The target is a bacterial PIN domain nuclease: MKDKVFIDTNIFVYAFLKNKSNRIEFQKNKCARELLKNLSNNNINTISTQVCGEYYSALSKYKIPDKTIQQSLDSILEATKVQAITKNSIIKCLSLKNKYNYSYWDSLILSSALESGSSILYSEDMQNNQIINGHLTIKNPFYEILL

The starting binder is a nanobody: QVQLVESGGGPVEAGGSLRLSCAASGRTFGRYAMAWFRQAPGKEREFLSVLNLIFVETSIADSVKGRFTMSRDPAKITVYLQMNGLKPEDTAVYYCAAAGLLSDSEPSIPEKYDDWGQGTQVTVSS

Structure prediction before any mutation:
């Protein structure tokens, strides 16, 4: 039985965008692609409807053609389990925000990751190795790149 | 867990064109790549093309570059191989394959693909 993990938006964005002229961004691209390769073979990969919207918006800002963005997002939807954001997601989000003092949007990611039953959340924006509610561990796959 | 069904093969005259289709069905989390291979009699399977579904990136083997093109149906998990300028040496069984995300050197390695179609015969007459 494969373990369930939750993947935050920027993992997919870094994996999509190759910027060979920026050393740090290209290192993140390679790191994100290697992570997704490992997860695709060993895990059940979960995202939320928030991740979908953020991915679309991020790629639009980089002027990726809309047809290409839609094809990529369609493939992600087929390749992952998608957690819907509900009223209960929002209620839990506010509780997590008060408890851990993250932004609203990061707290909504936490809420979705917990609701999905994931054991690991891969995210750049949150504290590496922090344990949320005793059973969700945050992992920043880029932690060592900027050291 | 992905079921792959190829179609579109058959006899064709040299210089002609064929479009192969591979329809994917079933549910498979973590499937990020689909590829075309072929196998001529007495030869090993030859890599032709791979499409990374998540990054919308295509690679194609040098032996068929400029003649073969891989694409995807935007509305469903179906990939195509458009084959133009067909030659008798293109005669082979053509296979569709699926895998998770592959590194740059892995697309040509058949053992890296978890799922395979039944194959469709392409026969090019002179």
């Amino acid at each position: 039985m494969k373990d369930k993990v939750f993947i935050d938006t920027n993992i997919f964005v870094y994996a999509f965008l190759k910027n060979k002229s920026n050393r740090i961004e290209f290192q993140k691209n390679k790191c994100a692609r290697e992570l997704l390769k490992n997860l695709s073979n060993n895990n059940i990969n979960t995202i939320s409807t928030q991740v979908c919207g953020e991915y679309y918006s991020a790629l639009s800002k980089y002027k990726i053609p809309d047809k290409t963005i839609q094809q990529s997002l369609d493939s992600i939807l087929e390749a992952t389990k998608v957690q819907a954001i509900t009223k209960n997601s929002i209620i839990k989000c506010l509780s997590l925000k008060n408890k851990y003092n993250y932004s609203y949007w990061d707290s909504l990611i936490l809420s979705s990751a917990l609701e999905s039953g994931s054991s690991i959340l891969y995210s750049e924006d949150m504290q590496n190795n922090q344990i949320i509610n005793g059973h969700l561990t945050i992992k920043n796959p880029f932690y060592e790149i900027l050291l | 867990q992905v079921q792959l069904v190829e179609s579109g093969g058959g006899p064709v005259e040299a210089g002609g064109s064929l479009r192969l289709s591979c329809a994917a069905s079933g549910r498979t989390f973590g499937r990020y790549a689909m590829a075309w291979f072929r196998q001529a009699p007495g030869k090993e399977r030859e890599f032709l093309s791979v499409l990374n579904l998540i990054f919308v990136e295509t690679s194609i083997a040098d032996s068929v570059k400029g003649r073969f093109t891989m694409s995807r149906d935007p509305a469903k998990i179906t990939v195509y191989l458009q084959m133009n300028g067909l030659k008798p040496e293109d005669t082979a069984v053509y296979y569709c394959a699926a895998a998770g995300l592959l590194s740059d050197s892995e697309p040509s390695i058949p053992e890296k693909y978890d799922d395979w179609g039944q194959g469709t015969q392409v026969t090019v007459s002179s």

The site is mostly helical. Target Phe12, Ala15, Phe16, Leu36, Ile76 and Ala79 offer nonpolar surface, while Arg33 and Lys37 supply positive charge. Numbering is sequential along each chain, not by an antibody scheme. All structures and binding outcomes here are computational estimates, and none has been measured. Mutations are made in the best binder so far, the baseline.

Do Phe29→Glu, Ile54→Leu and Ile109→Leu affect binding? Binder Phe29 rests on target Ala79, Thr80 and Lys81, Ile54 meets target Ser72, Ser75 and Ile76, and Ile109 has no steady partner.

They seem to: predicted binding weakens. Glu29 only grazes target Glu78, and Leu54 loses target Ser75. Trading a packed ring for an acid near another acid may be the cost, though the mutations are not separated.

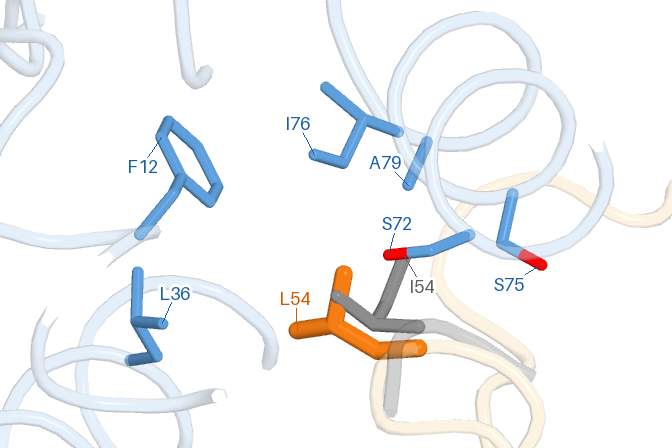
Ile54→Leu near target Ser72, Ser75 and Ile76, with the old side chain gray, the new one orange and target residues blue. These views use one predicted model apiece and draw its polar contacts as dashes; a bond that most other predictions lack is treated as absent in the text.

What do Ala33→Thr, Phe55→Thr and Val56→Leu do to the strength of the complex? Binder Ala33 makes no lasting contact, Phe55 covers target Ala15, Phe16, Arg33 and Leu36, and Val56 touches target Thr68, Gln71 and Ser72.

They are predicted to strengthen it, and all three enter the baseline. Thr33 stays out of contact, Thr55 keeps only target Phe16, and Leu56 retains valine's partners. Binder Tyr32 and Ile54 now reach target Phe12 and Phe16, respectively. Perhaps shrinking residue 55 lets the loops resettle, but no single mutation can be credited.

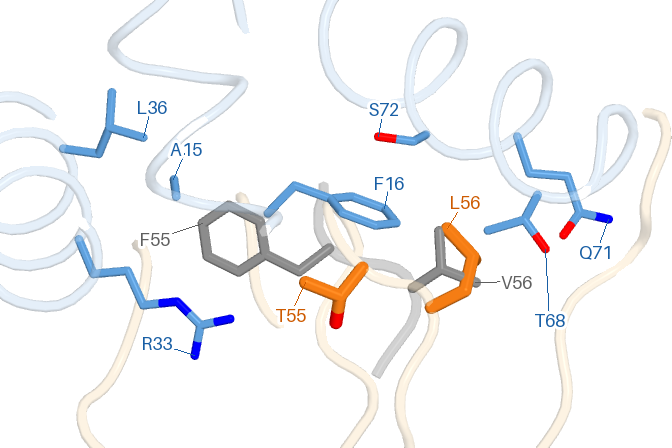
Phe55→Thr and Val56→Leu with target Phe16, Arg33, Gln71 and Ser72.

Do Phe29→His, Gly100→Leu and Glu106→Asp improve, impair or maintain binding? Phe29 lies against target residues 79–81, Gly100 brushes target Ser40, and Glu106 forms a salt bridge with target Lys37.

They likely impair it greatly. No reliable binding pose emerges, so the cause is uncertain: a more polar ring, added bulk or a shorter acid could each contribute.

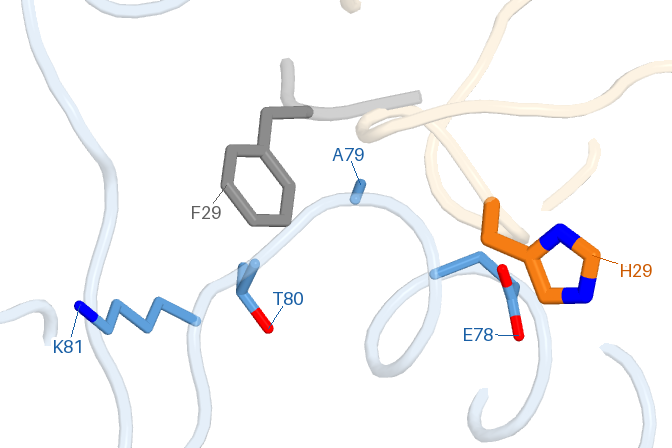
Phe29→His laid onto the earlier pose, beside target Ala79, Thr80 and Lys81.

How does Ile54→Leu alone alter the interaction? This CDR2 isoleucine touches target Phe16, and its backbone hydrogen-bonds to target Ser72.

It leaves the predicted strength about the same and is not kept. Leucine contacts target Ala15 and Ile76 instead and preserves the backbone bond, suggesting that either aliphatic shape fits.

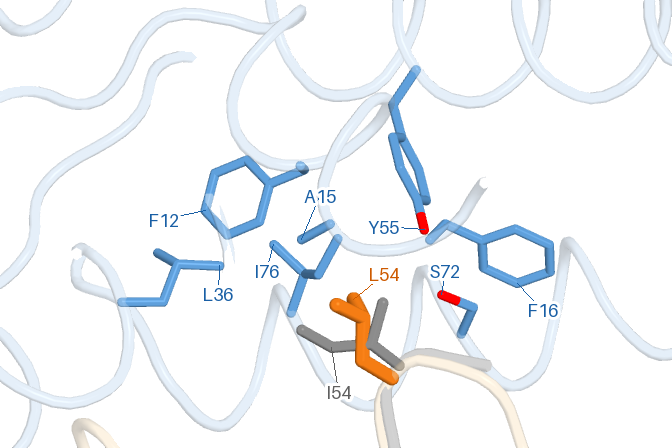
Ile54→Leu among target Ala15, Phe16, Ser72 and Ile76.

Does a design with Phe29→Tyr and Leu56→Tyr bind better than the baseline? Phe29 covers target residues 79–81, and Leu56 meets target Thr68, Gln71 and Ser72.

No, computed binding declines. Tyr29 keeps the same partners. Tyr56 exchanges target Thr68 for a hydrogen bond to target Ser75, while binder Arg72 loses its bond to the backbone of target Gln71. The larger residue 56 may disturb that framework contact.

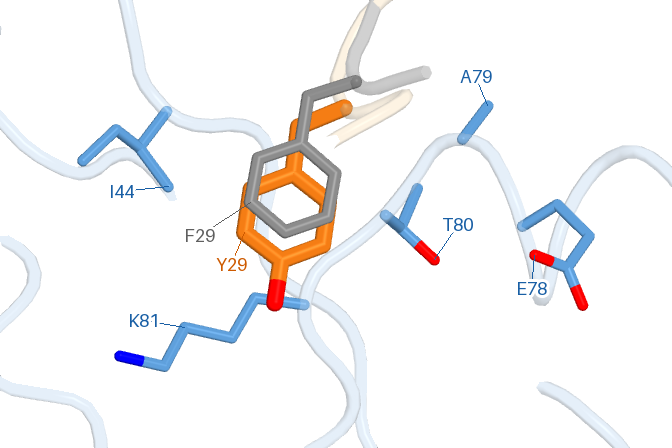
Phe29→Tyr beside target Ile44, Ala79, Thr80 and Lys81.

Binder Asn52 only just reaches target Arg33. Does Asn52→Asp affect binding?

It seems to: predicted binding improves, and Asp52 joins the baseline. It forms a salt bridge with target Arg33, which also gains a hydrogen bond to the backbone of binder Leu102. Adding complementary charge without bulk apparently outweighs losses elsewhere, including binder Asp104's bridge to target Lys18.

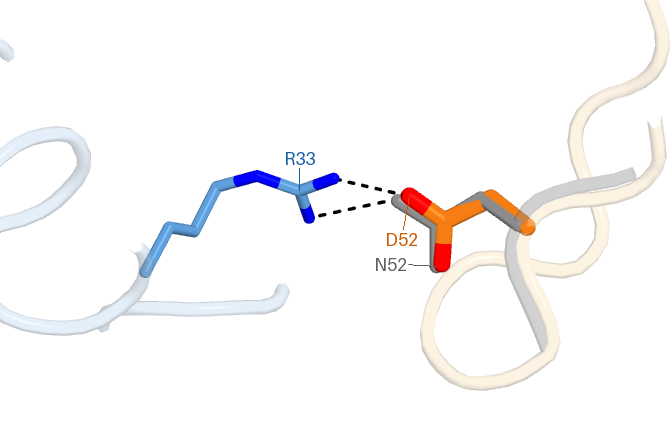
Asn52→Asp beside target Arg33.

What do Leu101→Tyr, Leu102→Asp and Asp104→Ser do to the complex? In CDR3, Leu101 lies against target Arg33, Leu36 and Lys37, Leu102's backbone bonds to target Arg33, and Asp104 skims target Lys30.

They weaken it sharply in the prediction, leaving no dependable pose. Replacing both leucines with polar residues may unseat the loop, though no modelled contacts confirm this.

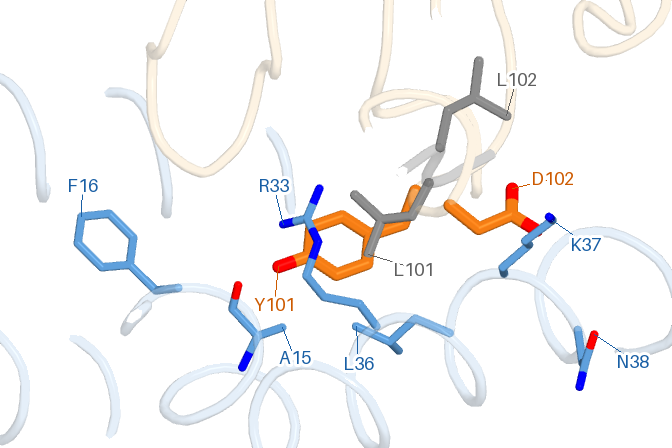
Leu101→Tyr and Leu102→Asp laid onto the earlier pose, near target Arg33, Leu36 and Lys37.

Binder Lys112 sits near the likewise positive target Lys37. Does Lys112→Glu improve, impair or maintain binding?

It likely impairs binding severely, so the baseline stands. Glu112 does form a salt bridge with target Lys37, which ought to help; the contacts do not explain this result.

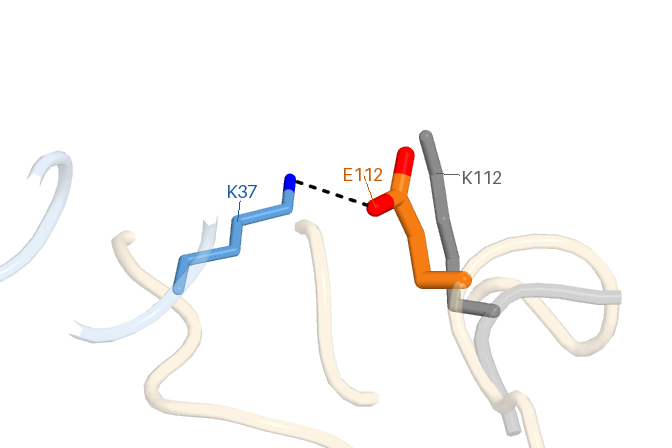
Lys112→Glu beside target Lys37.

How do Asp52→Gly, Ile54→Leu and Leu101→Phe alter the interaction? Asp52 pairs with target Arg33, Ile54 meets target Ala15, Phe16 and Ser72, and Leu101 touches target Arg33, Leu36 and Lys37.

The modelled interaction is greatly diminished. Leu54 and Phe101 keep those partners and add others, but Gly52 has none. Losing the salt bridge is a plausible cause, although the phenylalanine may contribute.

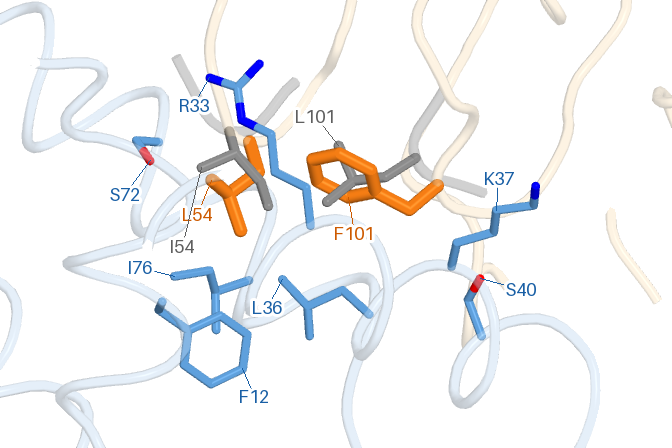
Ile54→Leu and Leu101→Phe with target Phe12, Arg33, Leu36, Lys37 and Ile76.

Does a design carrying Thr55→Gln and Glu106→Tyr bind better than the baseline? Thr55 rests on target Phe16, and Glu106 pairs with target Lys37.

No, predicted binding falls steeply. Gln55 adds a hydrogen bond to the backbone of target Phe16, while Tyr106 finds no stable contact. The new bond probably cannot repay the lost charge pair.

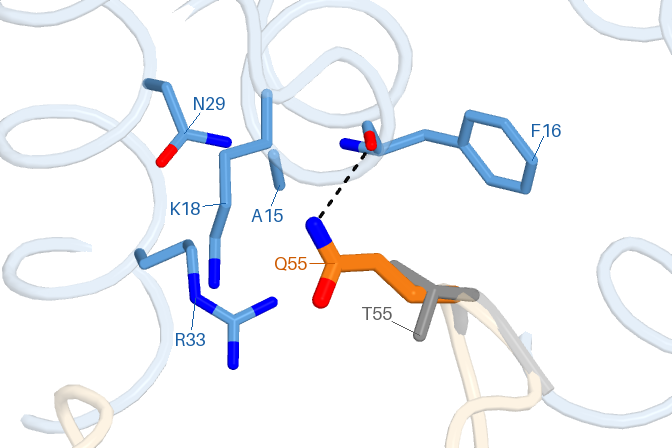
Thr55→Gln near target Ala15, Phe16 and Arg33.

Do Leu56→Glu and Glu106→Arg affect binding? Leu56 sits against the target helix bearing Gln71 and Ser72, and Glu106 bridges to target Lys37.

They seem to: computed binding is far weaker, with no trustworthy pose. Arginine could repel target Lys37, and glutamate would put charge at a packing position.

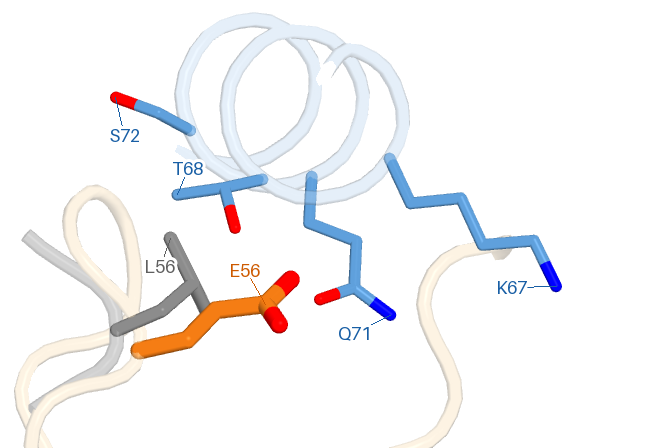
Leu56→Glu laid onto the earlier pose, by target Thr68, Gln71 and Ser72.

In CDR1, Tyr32 touches target Phe12 and Ala79. What does Tyr32→Trp do to the complex?

It is predicted to weaken it. Tryptophan additionally reaches target Leu36, Ser75 and Ile76, but binder Gly30 loses its backbone bond to target Ala79, and binder Glu106 its bridge to target Lys37. The bigger ring may shift the binder off these polar contacts.

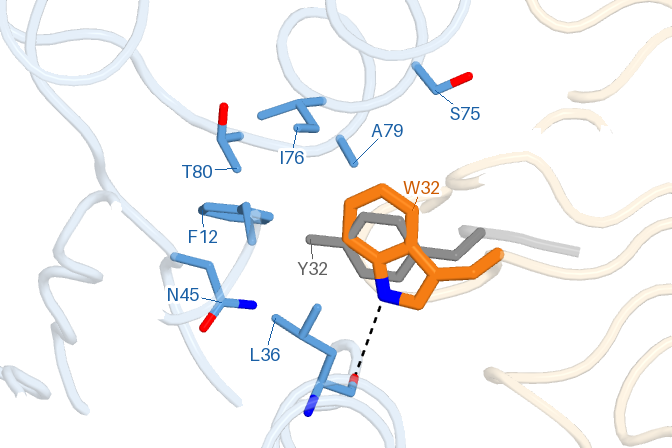
Tyr32→Trp among target Phe12, Leu36, Ile76 and Ala79.

Does Tyr32→Leu, removing the ring that meets target Phe12 and Ala79, improve, impair or maintain binding?

It likely maintains it, and the baseline is unchanged. Leucine keeps only target Ala79, suggesting that the aromatic contact with target Phe12 is dispensable.

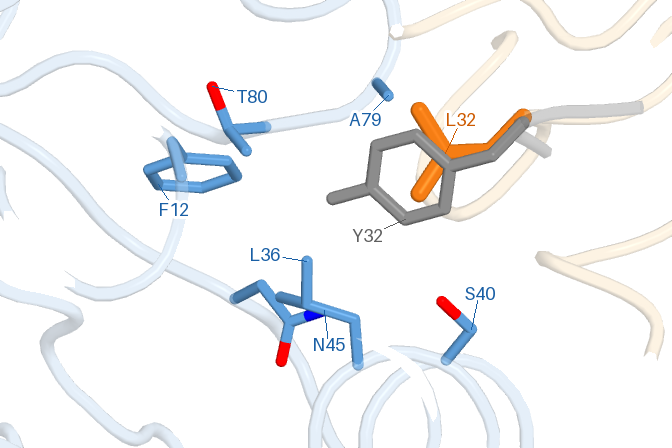
Tyr32→Leu near target Phe12, Leu36 and Ala79.

Binder Arg31 makes only glancing contact with target Ser40 and Ala79. How does Arg31→Glu alter the interaction?

The predicted interaction is much diminished, and the binder cannot be placed reliably. Such light contacts do not account for this; the reversed charge may matter at longer range or alter the loop's shape.

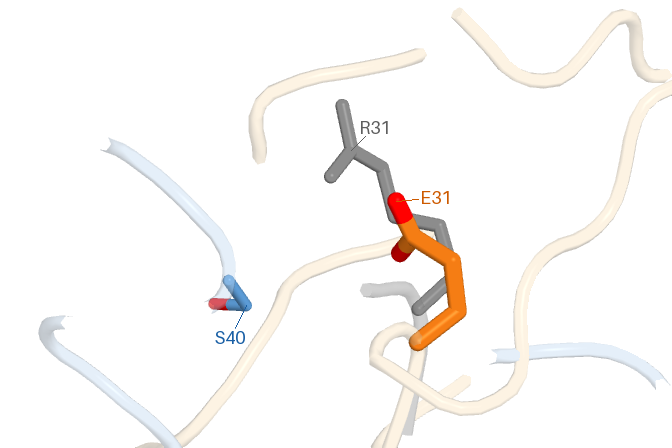
Arg31→Glu laid onto the earlier pose, beside target Ser40.

Binder Leu53 hydrogen-bonds through its backbone to target Ser75. Does the Leu53→His design bind better than the baseline?

No, expected binding drops sharply, without a credible pose. Histidine could offer the same backbone bond, so leucine's side chain may help hold CDR2 in shape.

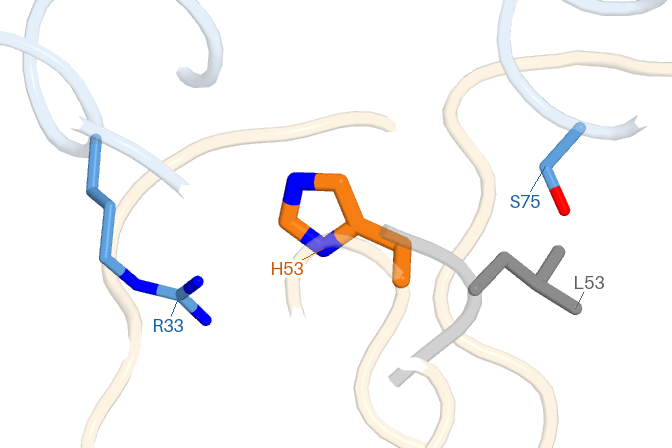
Leu53→His laid onto the earlier pose, with target Arg33 and Ser75.

Does Tyr32→His, changing the ring against target Phe12 and Ala79, affect binding?

It seems to: modelled binding weakens greatly, and no convincing pose is found. Since leucine is tolerated, smaller size is an unlikely explanation. Histidine is probably too polar for this patch.

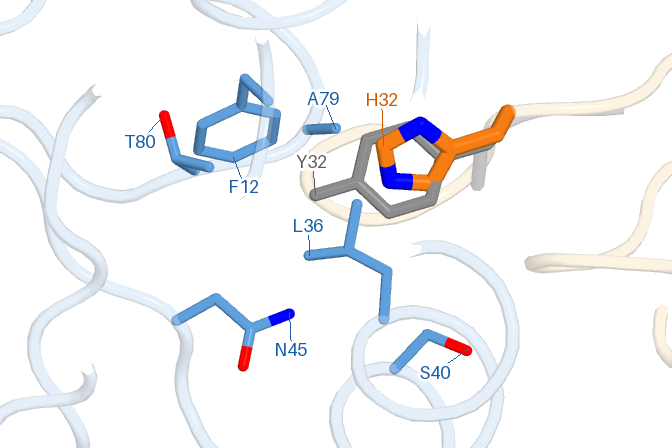
Tyr32→His laid onto the earlier pose, near target Phe12, Leu36 and Ala79.

What do Tyr32→Leu and Lys112→Glu together do to the complex? Tyr32 contacts target Phe12 and Ala79, and Lys112 lies near target Lys37.

They are predicted to strengthen it, and both are kept. Leu32 meets target Leu36 and Ala79, and Glu112 bridges to target Lys37. Binder Arg31 gains hydrogen bonds to target Asn41 and the Ser40 backbone, while binder Ile54 reaches target Ile76. Separately, the first mutation is neutral and the second very unfavorable, so the gain belongs to the pair. Perhaps the smaller leucine allows a seating in which the new bridge pays off.

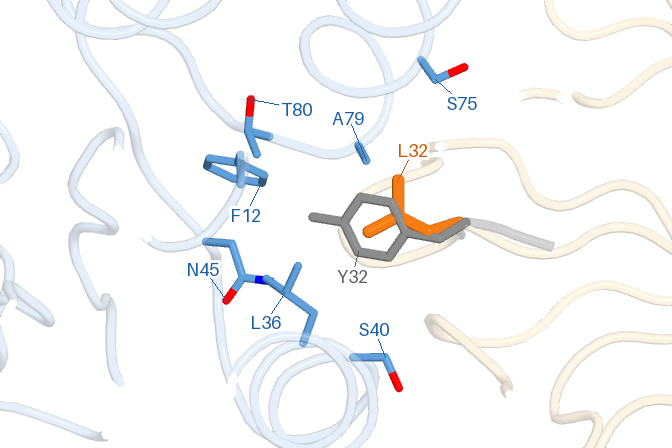
Tyr32→Leu with target Phe12, Leu36, Ser40 and Ala79.

This design is the best overall, with a confidently modelled interface and far better predicted binding than the start. It carries Tyr32→Leu, Ala33→Thr, Asn52→Asp, Phe55→Thr, Val56→Leu and Lys112→Glu: QVQLVESGGGPVEAGGSLRLSCAASGRTFGRLTMAWFRQAPGKEREFLSVLDLITLETSIADSVKGRFTMSRDPAKITVYLQMNGLKPEDTAVYYCAAAGLLSDSEPSIPEEYDDWGQGTQVTVSS

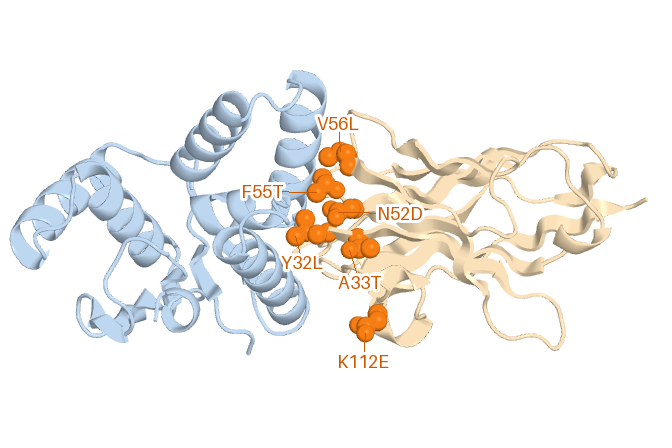
The final complex, with the target pale blue, the binder pale orange and side chains that differ from the start as orange spheres.

The predictions favor acids facing the target's basic helix: binder Asp52 for target Arg33, and Glu106 for target Lys37, joined by Glu112 when Leu32 accompanies it. They favor moderate nonpolar side chains at binder positions 32, 54 and 101 against target Phe16, Leu36, Ile76 and Ala79, with small Thr55 alongside. Binder Phe29 and Leu56 extend the packing, while Arg31, framework Arg72 and the CDR1 and CDR2 backbones supply hydrogen bonds.

They disfavor tryptophan or histidine at binder position 32, glutamate at 31, histidine at 53, and the combinations that replace Phe29, Asp52, Leu101 or Glu106. Extra contacts alone do not ensure better predicted binding, and a mutation's value can depend on what accompanies it.